Side-chain swaps in a nanobody designed against a Cohaesibacter MarR-family regulator

Target, a MarR-family DNA-binding transcriptional regulator from Cohaesibacter (possibly a single domain of it): MPNERGEHEEKTIGFLLKQLNDGTKQMVDAKLQPFGLTMTQAQFLYFLRTRMGKTTTPKHFEEHFGIAHPTVVGVLKRLEQKELIAAMPDPEDGRRKIITLAPAEQQIHRQVQATRQTIEACLIDKMTPQEVADLKIMLERLLANIQD

Starting binder, a 126-residue nanobody (VHH): QVQLQESGGGLVQAGGSLRLSCAASGNTSGILTMGWYRQAPGKERELVASILKGGSAQYADSVKGRFTISRDNAKNTVYLQMNSLKPEDTAVYYCAALDPGDVDDDDDDDDWKFYWGQGTQVTVSS

Predicted starting complex, target first:
């Protein structure tokens, strides 16, 4: 027999999920790099867009993403330096900051959406619509197993 | 430390125009956002307009088309051109500036630094 070690263990579902996550992250980062964005920065912009019409503070990002305040503030400051967001004092509570999307983000949003669509098309290439639907169901079952 | 000096307020007839100025002095190199707030008697303070260092501006719906915010980065000064003024525009107008501070990952500062002007009265009479 060949001197292969860990061959079956390397093909576990957990191993494949890690490789997929790492691979898609690299693809997203590479496609967003010309716009000066990381995946995390794009996720923050998307979250802000889902909250249009609502007051959004750094704490909302902490709670939504499950990350510490200094990390959130660092990401927001980098986005502000790129003029994709604005931070302004809350007119009702001057100690609080309100985070809003800047007008320039509209073009970045279109590029982020195009990137997401390209990545999805790459992932499901040569799969039938039924295979895609079945895969989503199986992935949701895995998620339910680890959240309960 | 940053100090904000406002000017240009006053009394004007309805339909008239005023131009507010706000000059920032001190350690101004980190200021990215400048803007104008206003507070009418008995009302909550509201954001009127803001402008990023690169010139992108935002406006409250009540002033769109009548007010224009601009900035001169070399002078660290923001302007609010107010045209077609209405009695409802009567308020104290406050300049504000926001400095995001150090962007290093190990920075112990929690939040952005805010600076406020003392306010300038704008009164629009009919």
């Amino acid at each position: 027999m060949p001197n292969e070690r860990g061959e079956h263990e390397e093909k576990t579902i957990g191993f494949l999920l890690k490789q997929l996550n790492d691979g898609t992250k690299q693809m997203v980062d590479a496609k967003l790099q010309p716009f000066g964005l990381t995946m995390t920065q794009a996720q923050f912009l998307y979250f802000l867009r889902t909250r249009m019409g609502k007051t959004t503070t750094p704490k909302h990002f902490e709670e939504h993403f499950g990350i510490a305040h200094p990390t959130v503030v660092g990401v927001l400051k980098r986005l502000e330096q790129k003029e994709l967001i604005a931070a302004m004092p809350d007119p009702e509570d001057g100690r609080r900051k309100i985070i809003t999307l800047a007008p320039a983000e509209q073009q970045i949003h279109r590029q982020v959406q195009a990137t997401r669509q390209t990545i999805e098309a790459c992932l499901i290439d040569k799969m039938t619509p039924q295979e895609v639907a079945d895969l989503k169901i199986m992935l949701e079952r895995l998620l339910a197993n680890i959240q309960d | 430390q940053v100090q904000l000096q406002e000017s240009g307020g006053g009394l004007v007839q309805a339909g008239g125009s005023l131009r507010l100025s706000c000059a920032a002095s001190g350690n101004t190199s980190g200021i990215l956002t400048m803007g104008w707030y206003r507070q009418a008697p008995g009302k909550e303070r509201e954001l009127v307009a803001s402008i990023l260092k690169g010139g992108s501006a935002q406006y409250a719906d009540s002033v769109k088309g009548r007010f224009t915010i601009s900035r001169d980065n070399a002078k660290n000064t923001v302007y609010l051109q107010m045209n077609s003024l209405k009695p409802e525009d009567t308020a104290v107008y406050y300049c504000a500036a926001l400095d995001p501070g150090d962007v290093d990952d190990d920075d112990d500062d929690d939040d952005w630094k805010f600076y406020w002007g003392q306010g300038t009265q704008v009164t629009v009479s009919s």

Residues are numbered sequentially along each chain, without an antibody numbering scheme. All structures and effects described here come from computation, and none from experiment.

The site spans a target helix bearing Val73, Leu76, Lys77, Glu80 and Gln81, and the neighbouring strands and loops bearing Ala86, Ala87, Met88, Pro89, Pro91 and Lys97. In the starting model, the binder's CDR1 meets the helix near Glu80, while CDR2 lies by target Glu83, Ala86 and Pro103. The long, acidic CDR3 reaches both helix and strands, and framework side chains cover the target stretch from Met88 to Pro91. Each mutant is compared with the parent, meaning the best design up to that point. Swaps always refer to the binder.

Mutant 1. L32I in CDR1, together with S56L in CDR2, is predicted to be harmful. In the parent, binder Leu32 rests against target Glu80 and Gln81, while Ser56 only grazes target Glu83 and Pro103. The mutant cannot be placed on the target with confidence, so its contacts are unknown. Isoleucine branches closer to the backbone than leucine, and Leu56 brings hydrophobic bulk near an acidic residue. Either could be the cause, and the starting design remains the parent.

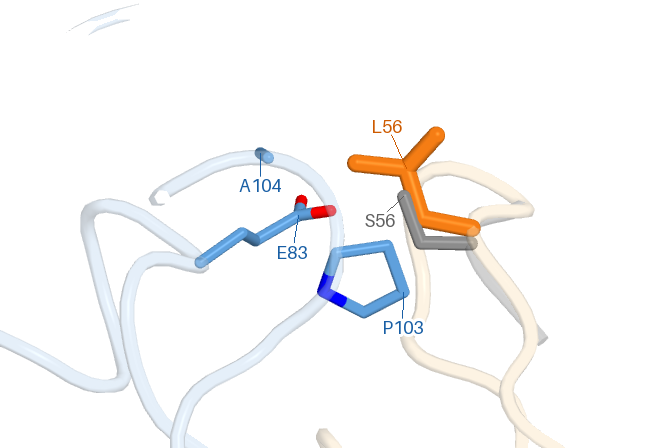
The S56L swap near target Glu83, Pro103 and Ala104, with the old side chain in gray, the new one in orange and target residues in blue. In every panel, a dashed line is a polar contact in that particular model; only those that persist from model to model count as bonds in the text.

Mutant 2. L52S in CDR2 is also predicted to be harmful. Binder Leu52 lies against target Glu83 and Ala86, and with serine in its place no reliable complex is modelled. A short, polar side chain presumably cannot cover the nonpolar surface that leucine covers here. Leu52 is retained.

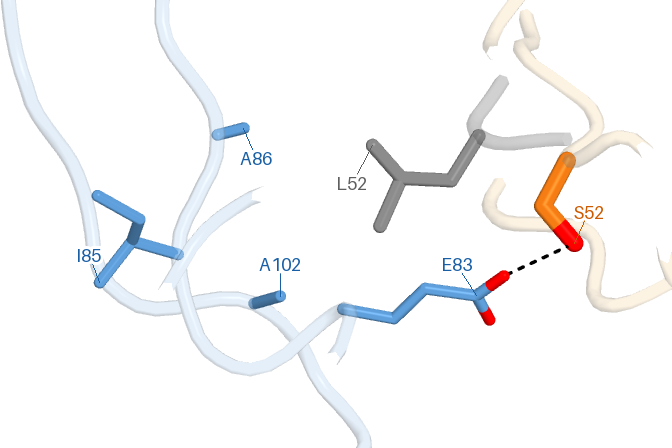
The L52S swap with target Glu83, Ile85, Ala86 and Ala102.

Mutant 3. For L52Y in CDR2 combined with V103N in CDR3, the predicted effect is harmful. The parent sets Leu52 on target Glu83 and Ala86 and Val103 on target Lys77, whereas the mutant's binding mode is uncertain. Tyrosine may be too long and rigid for the space leucine occupies, and asparagine is a poorer partner than valine for the hydrocarbon stem of a lysine. The two effects cannot be separated, and both swaps are dropped.

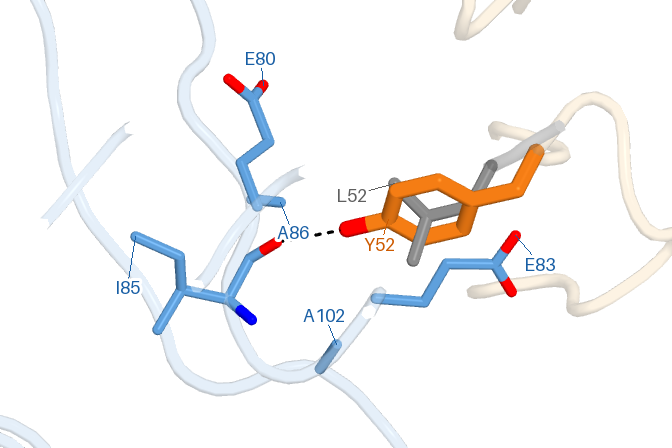
The L52Y swap among target Glu80, Glu83, Ile85, Ala86 and Ala102.

Mutant 4. L32N with Q58N in CDR2 is predicted to be harmless, leaving the design about level with the parent. Binder Asn32 gives up the leucine's packing on target Glu80 and Gln81 and merely brushes Glu80. Asn58, one methylene shorter than glutamine, leaves target Pro103 and makes faint contact with Thr100 and Leu101. The lost packing appears to matter little, but with no gain the parent stays as it is.

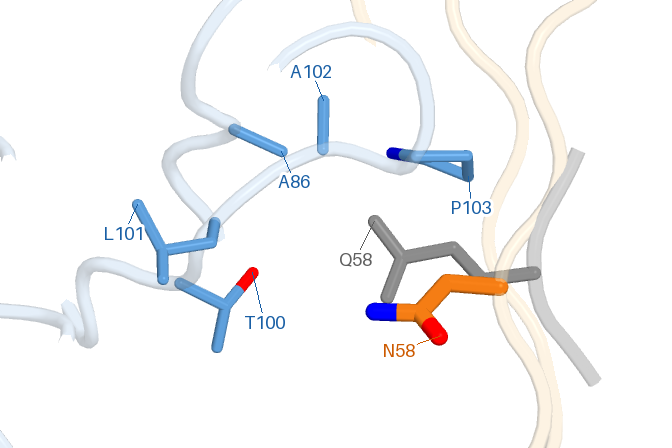
The Q58N swap beside target Ala86, Thr100, Leu101, Ala102 and Pro103.

Mutant 5. D105Y in CDR3 is predicted to be harmful. Binder Asp105 has no consistent contact with the target, yet the tyrosine mutant yields no dependable model of the complex. The contacts do not explain this result. An effect on the shape or overall charge of the acidic loop is possible, and the aspartate is kept.

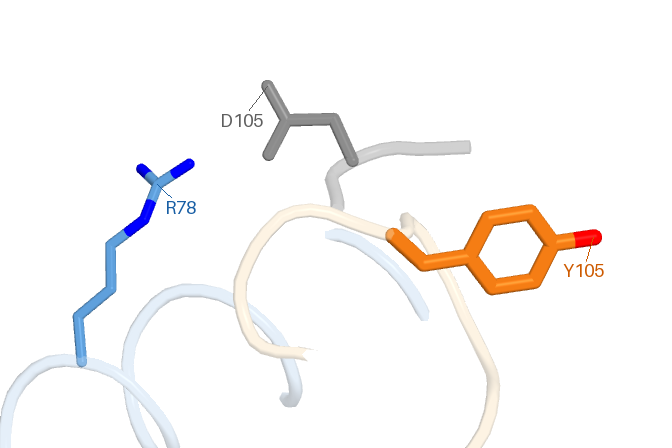
The D105Y swap near target Arg78, with the mutant superimposed on the parent's pose.

Mutant 6. On its own, L32N is predicted to be harmless, with no real change from the parent. Packing on target Glu80 and Gln81 again shrinks to a light touch on Glu80, and binder Pro100 also loses its packing on target Lys77. Because its target neighbours are polar, position 32 may accept a small amide about as readily as a leucine. Read alongside mutant 4, this suggests that Q58N is also roughly neutral in the starting design. The swap is not carried forward.

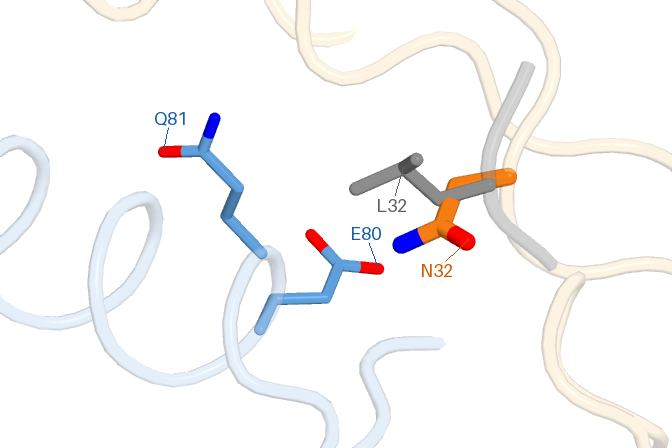
The L32N swap next to target Glu80 and Gln81.

Mutant 7. The prediction for G55D in CDR2 is that it is harmful. Binder Gly55 lies just within reach of target Glu83, and the aspartate mutant has no well-defined position on the target. The new carboxylate could repel Glu83, or the loop may need a backbone conformation that glycine adopts most easily. Neither explanation is established, and Gly55 stays.

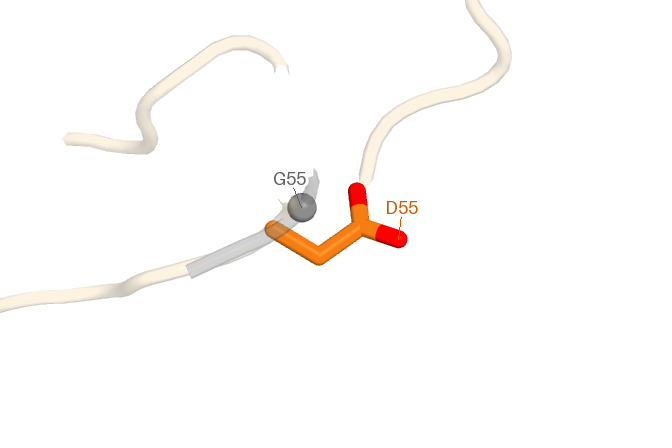
The G55D swap, with no target residue close enough to be drawn.

Mutant 8. D111Y and F114L, both in CDR3, are jointly predicted to be harmful. In the parent, binder Asp111 lies against target Lys97 and forms a salt bridge with it, while Phe114 contacts target Pro89, Gly94 and Lys97. No trustworthy complex emerges for the mutant. The pair removes the carboxylate that serves Lys97 and reshapes the packing beside it, so the blame cannot be assigned to one swap. Neither is kept.

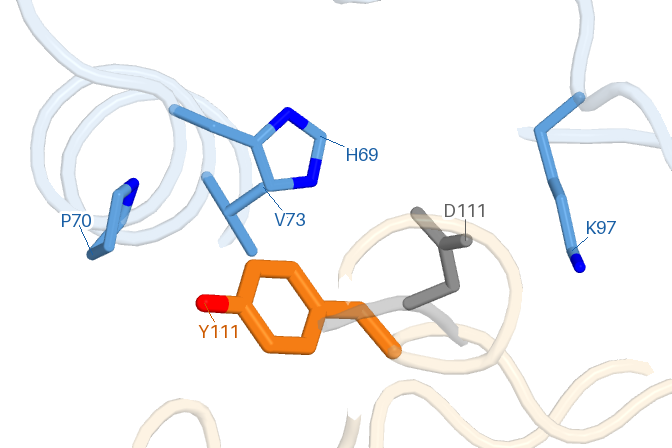
The D111Y swap with target His69, Pro70, Val73 and Lys97.

Mutant 9. L98A in CDR3 is predicted to be strongly helpful. Binder Leu98 presses on target Ala87, whereas the alanine only skims Ala87 and Met88. Nearby, binder Phe114 gains packing on target Met88 and loses it on Gly94, and binder Ser50 comes away from Met88. A large gain from less direct contact suggests that the leucine crowds the interface, and that a methyl group lets CDR3 settle better against the target strand. This mutant becomes the parent.

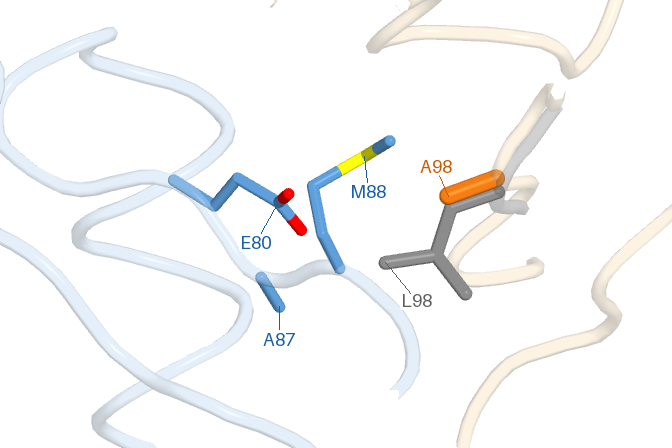
The L98A swap facing target Glu80, Ala87 and Met88.

Mutant 10. D111M is predicted to be harmful. In the new parent, binder Asp111 hydrogen-bonds to target His69, packs against Val73 and Lys97, forms a salt bridge with Lys97, and bonds through its backbone to Lys77. Methionine keeps only glancing contact with Val73 and Lys77. An uncharged side chain cannot replace a carboxylate between a histidine and a lysine, which probably accounts for the decline and agrees with mutant 8. Asp111 is retained.

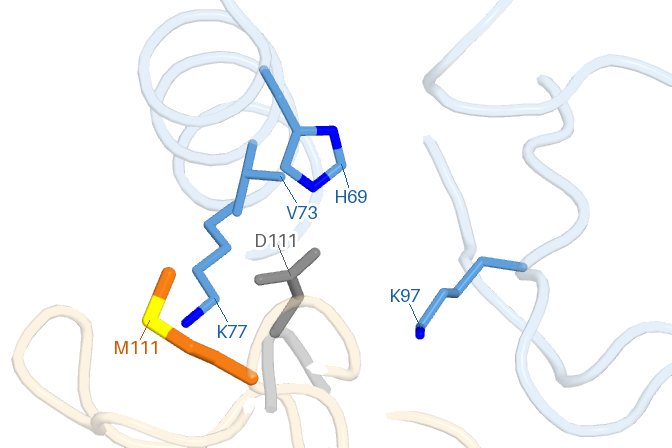
The D111M swap among target His69, Val73, Lys77 and Lys97.

Mutant 11. Combining L32Y with F114W is predicted to be harmful. Binder Tyr32 keeps the leucine's packing on target Glu80 and adds hydrogen bonds to Glu83 and to the backbone of Glu80 and Gln81. Trp114 adds target Ala87 to the phenylalanine's contacts with Met88, Pro89 and Lys97. Elsewhere, binder Ser50 regains target Met88, the backbone of binder Asp110 bonds to target Lys77, and binder Trp112 packs on target Glu80. These added contacts do not explain the poorer result, although the larger rings may carry a steric cost. Both swaps are discarded.

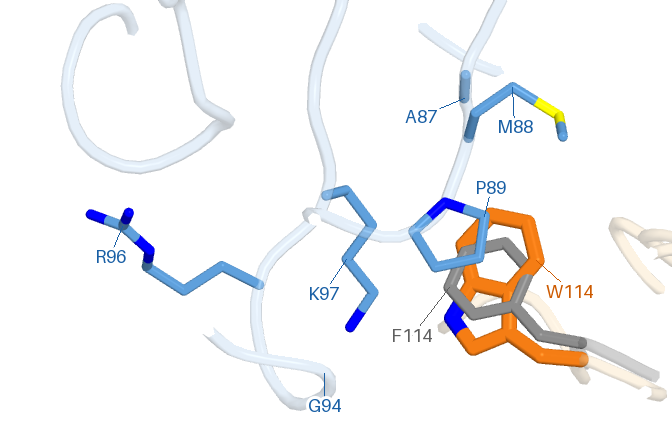
The F114W swap of the double mutant, with target Ala87, Met88, Pro89, Gly94 and Lys97.

Mutant 12. F114W alone is likewise predicted to be harmful. The indole covers target Ala87 as well as Met88, Pro89 and Lys97, and donates a hydrogen bond to the backbone of Gly94. This swap could therefore account for the decline in mutant 11, leaving the effect of Tyr32 unresolved. As at position 98, extra bulk against the target strands appears to be a liability even when it makes contacts. The parent is unchanged.

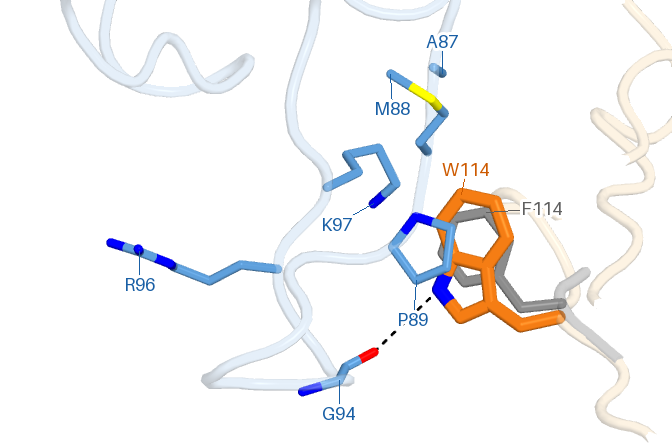
The single F114W swap against target Ala87, Met88, Pro89, Gly94 and Lys97.

Mutant 13. Q58N paired with V103S is predicted to be harmless, neither raising nor lowering the design appreciably. In the parent, binder Gln58 hydrogen-bonds to target Thr100 and packs on Pro103; Asn58 bonds to the backbone of target Leu101 instead. Ser103 loses the valine's hold on target Lys77 and Gln81, while binder Trp112 gains packing on target Glu80. The swaps may each matter little or may offset one another, and neither is adopted here.

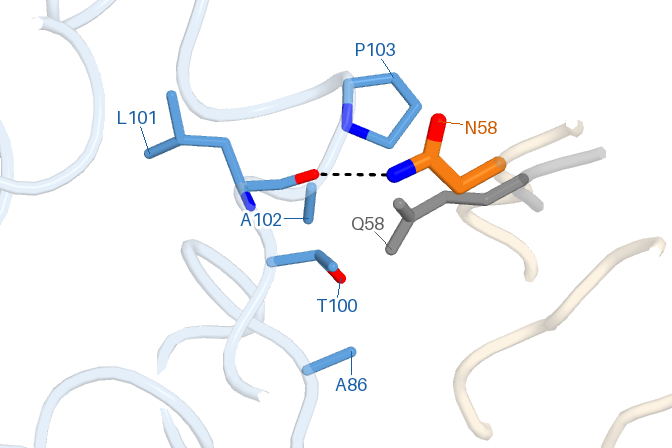
The Q58N swap near target Thr100, Leu101, Ala102 and Pro103.

Mutant 14. F114D is predicted to be helpful. Where the phenylalanine packs on target Met88, Pro89 and Lys97, the aspartate keeps Pro89 and forms a salt bridge with Lys97, which binder Asp111 gives up. Binder Leu47 and Ser50 now pack on target Met88, and binder Leu32 on target Gln81. A short acid seems to suit this position because it complements the lysine while leaving room for other binder residues to close around the methionine. The mutant, carrying L98A and F114D, becomes the parent.

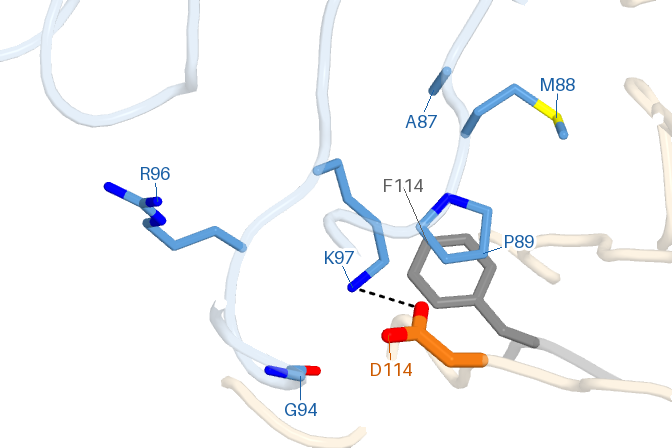
The F114D swap with target Ala87, Met88, Pro89 and Lys97.

Mutant 15. D114Y is predicted to be severely harmful. Tyrosine restores aromatic packing on target Met88, Pro89 and Lys97 but cannot form the aspartate's salt bridge. Binder Leu47 loses target Met88, and binder Ala96 and Ala98 both lose target Pro89. Binder Asp111 resumes its packing and salt bridge with Lys97, evidently without making up the difference. The pattern suggests that a ring at position 114 holds neighbouring binder residues away from the target, so Asp114 stays.

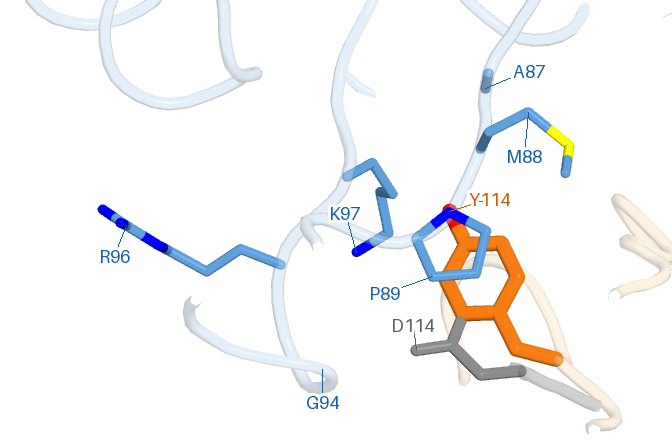
The D114Y swap beside target Met88, Pro89, Gly94 and Lys97.

Mutant 16. Together, S56G and Q58N in CDR2 are predicted to be helpful. Binder Gly56, like the serine, makes only marginal contact with target Pro103. Asn58 keeps the glutamine's hydrogen bonds to target Thr100 and the Leu101 backbone but sheds its packing on Pro103. Further away, binder Thr33 gains a hydrogen bond to the backbone of target Ala87, and binder Val103 packs on target Arg78. A trimmer, more flexible CDR2 may let the nanobody seat more closely. Neither swap is tested alone in this parent, so the credit belongs to the pair, and both are carried forward.

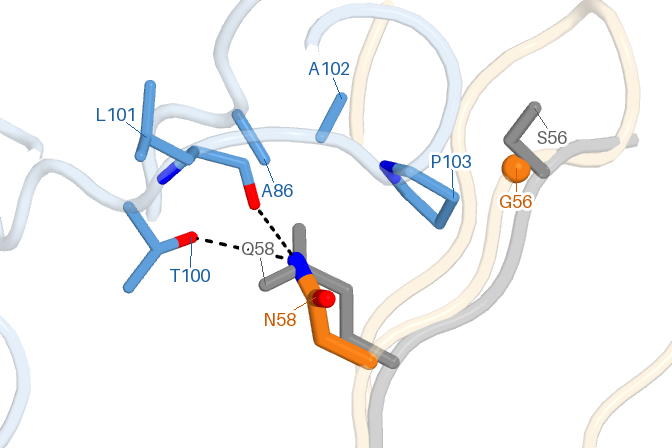
The Q58N and S56G swaps with target Ala86, Thr100, Leu101, Ala102 and Pro103.

Mutant 17. T33A in CDR1 with D114G is predicted to be harmful. Binder Thr33 hydrogen-bonds to target Glu80 and the Ala87 backbone and packs on Ala86, Ala87 and Met88; alanine retains only Met88. Gly114 loses the salt bridge with target Lys97 and scarcely reaches it or Pro89. Binder Ala98 also loses those two residues, and binder Val103 leaves target Arg78. New contacts from binder Asp111 to target Val73 and Lys77, and from the Trp112 backbone to target Lys97, do not compensate. Each swap removes a polar anchor, so either or both may be responsible, and neither is kept.

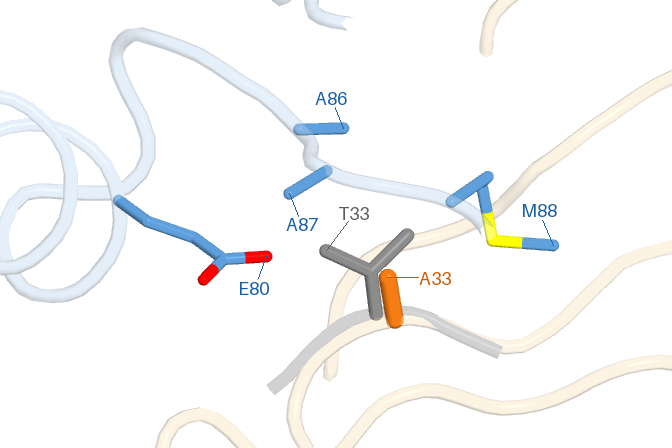
The T33A swap facing target Glu80, Ala86, Ala87 and Met88.

The best design overall is mutant 16, which differs from the start by S56G, Q58N, L98A and F114D. It is predicted to be far better than the starting nanobody, and its interface is modelled with confidence.

Final binder: QVQLQESGGGLVQAGGSLRLSCAASGNTSGILTMGWYRQAPGKERELVASILKGGGANYADSVKGRFTISRDNAKNTVYLQMNSLKPEDTAVYYCAAADPGDVDDDDDDDDWKDYWGQGTQVTVSS

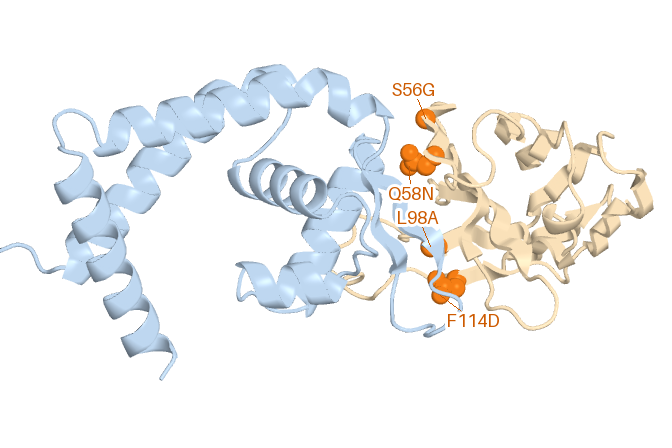
The whole final complex, with the target in pale blue, the binder in pale orange and the side chains that differ from the start as orange spheres.

Against this target, the predictions favor small side chains where CDR3 meets the strands. Alanine at binder position 98 lies against target Met88, Pro89 and Lys97, and aspartate at 114 pairs with Lys97. Binder Tyr37, Arg45, Leu47, Ser50, Ala96 and Trp116 complete the cover over target Met88, Pro89 and Pro91. Binder Trp112 spans target Val73, Leu76, Lys77, Ala87 and Lys97 and hydrogen-bonds to Glu80, although neither it nor these covering residues are varied here.

Around that core, the models favor acids facing the target's basic residues, with binder Asp111 at His69 and Asp108 at Lys77. They also favor leucine at 52 against target Glu83 and Ala86 and glycine at 55. On the evidence of paired swaps, they support a hydroxyl at 33 for target Glu80 and the Ala87 backbone, and Gly56 with Asn58 beside target Thr100 and Leu101. Position 32 accepts leucine or asparagine in the starting design. The predictions weigh against leucine at 98, aromatic rings at 114, serine at 52, and hydrophobic replacements for Asp105 or Asp111. At this site they reward close fit and well-placed charge more than added bulk or extra contacts.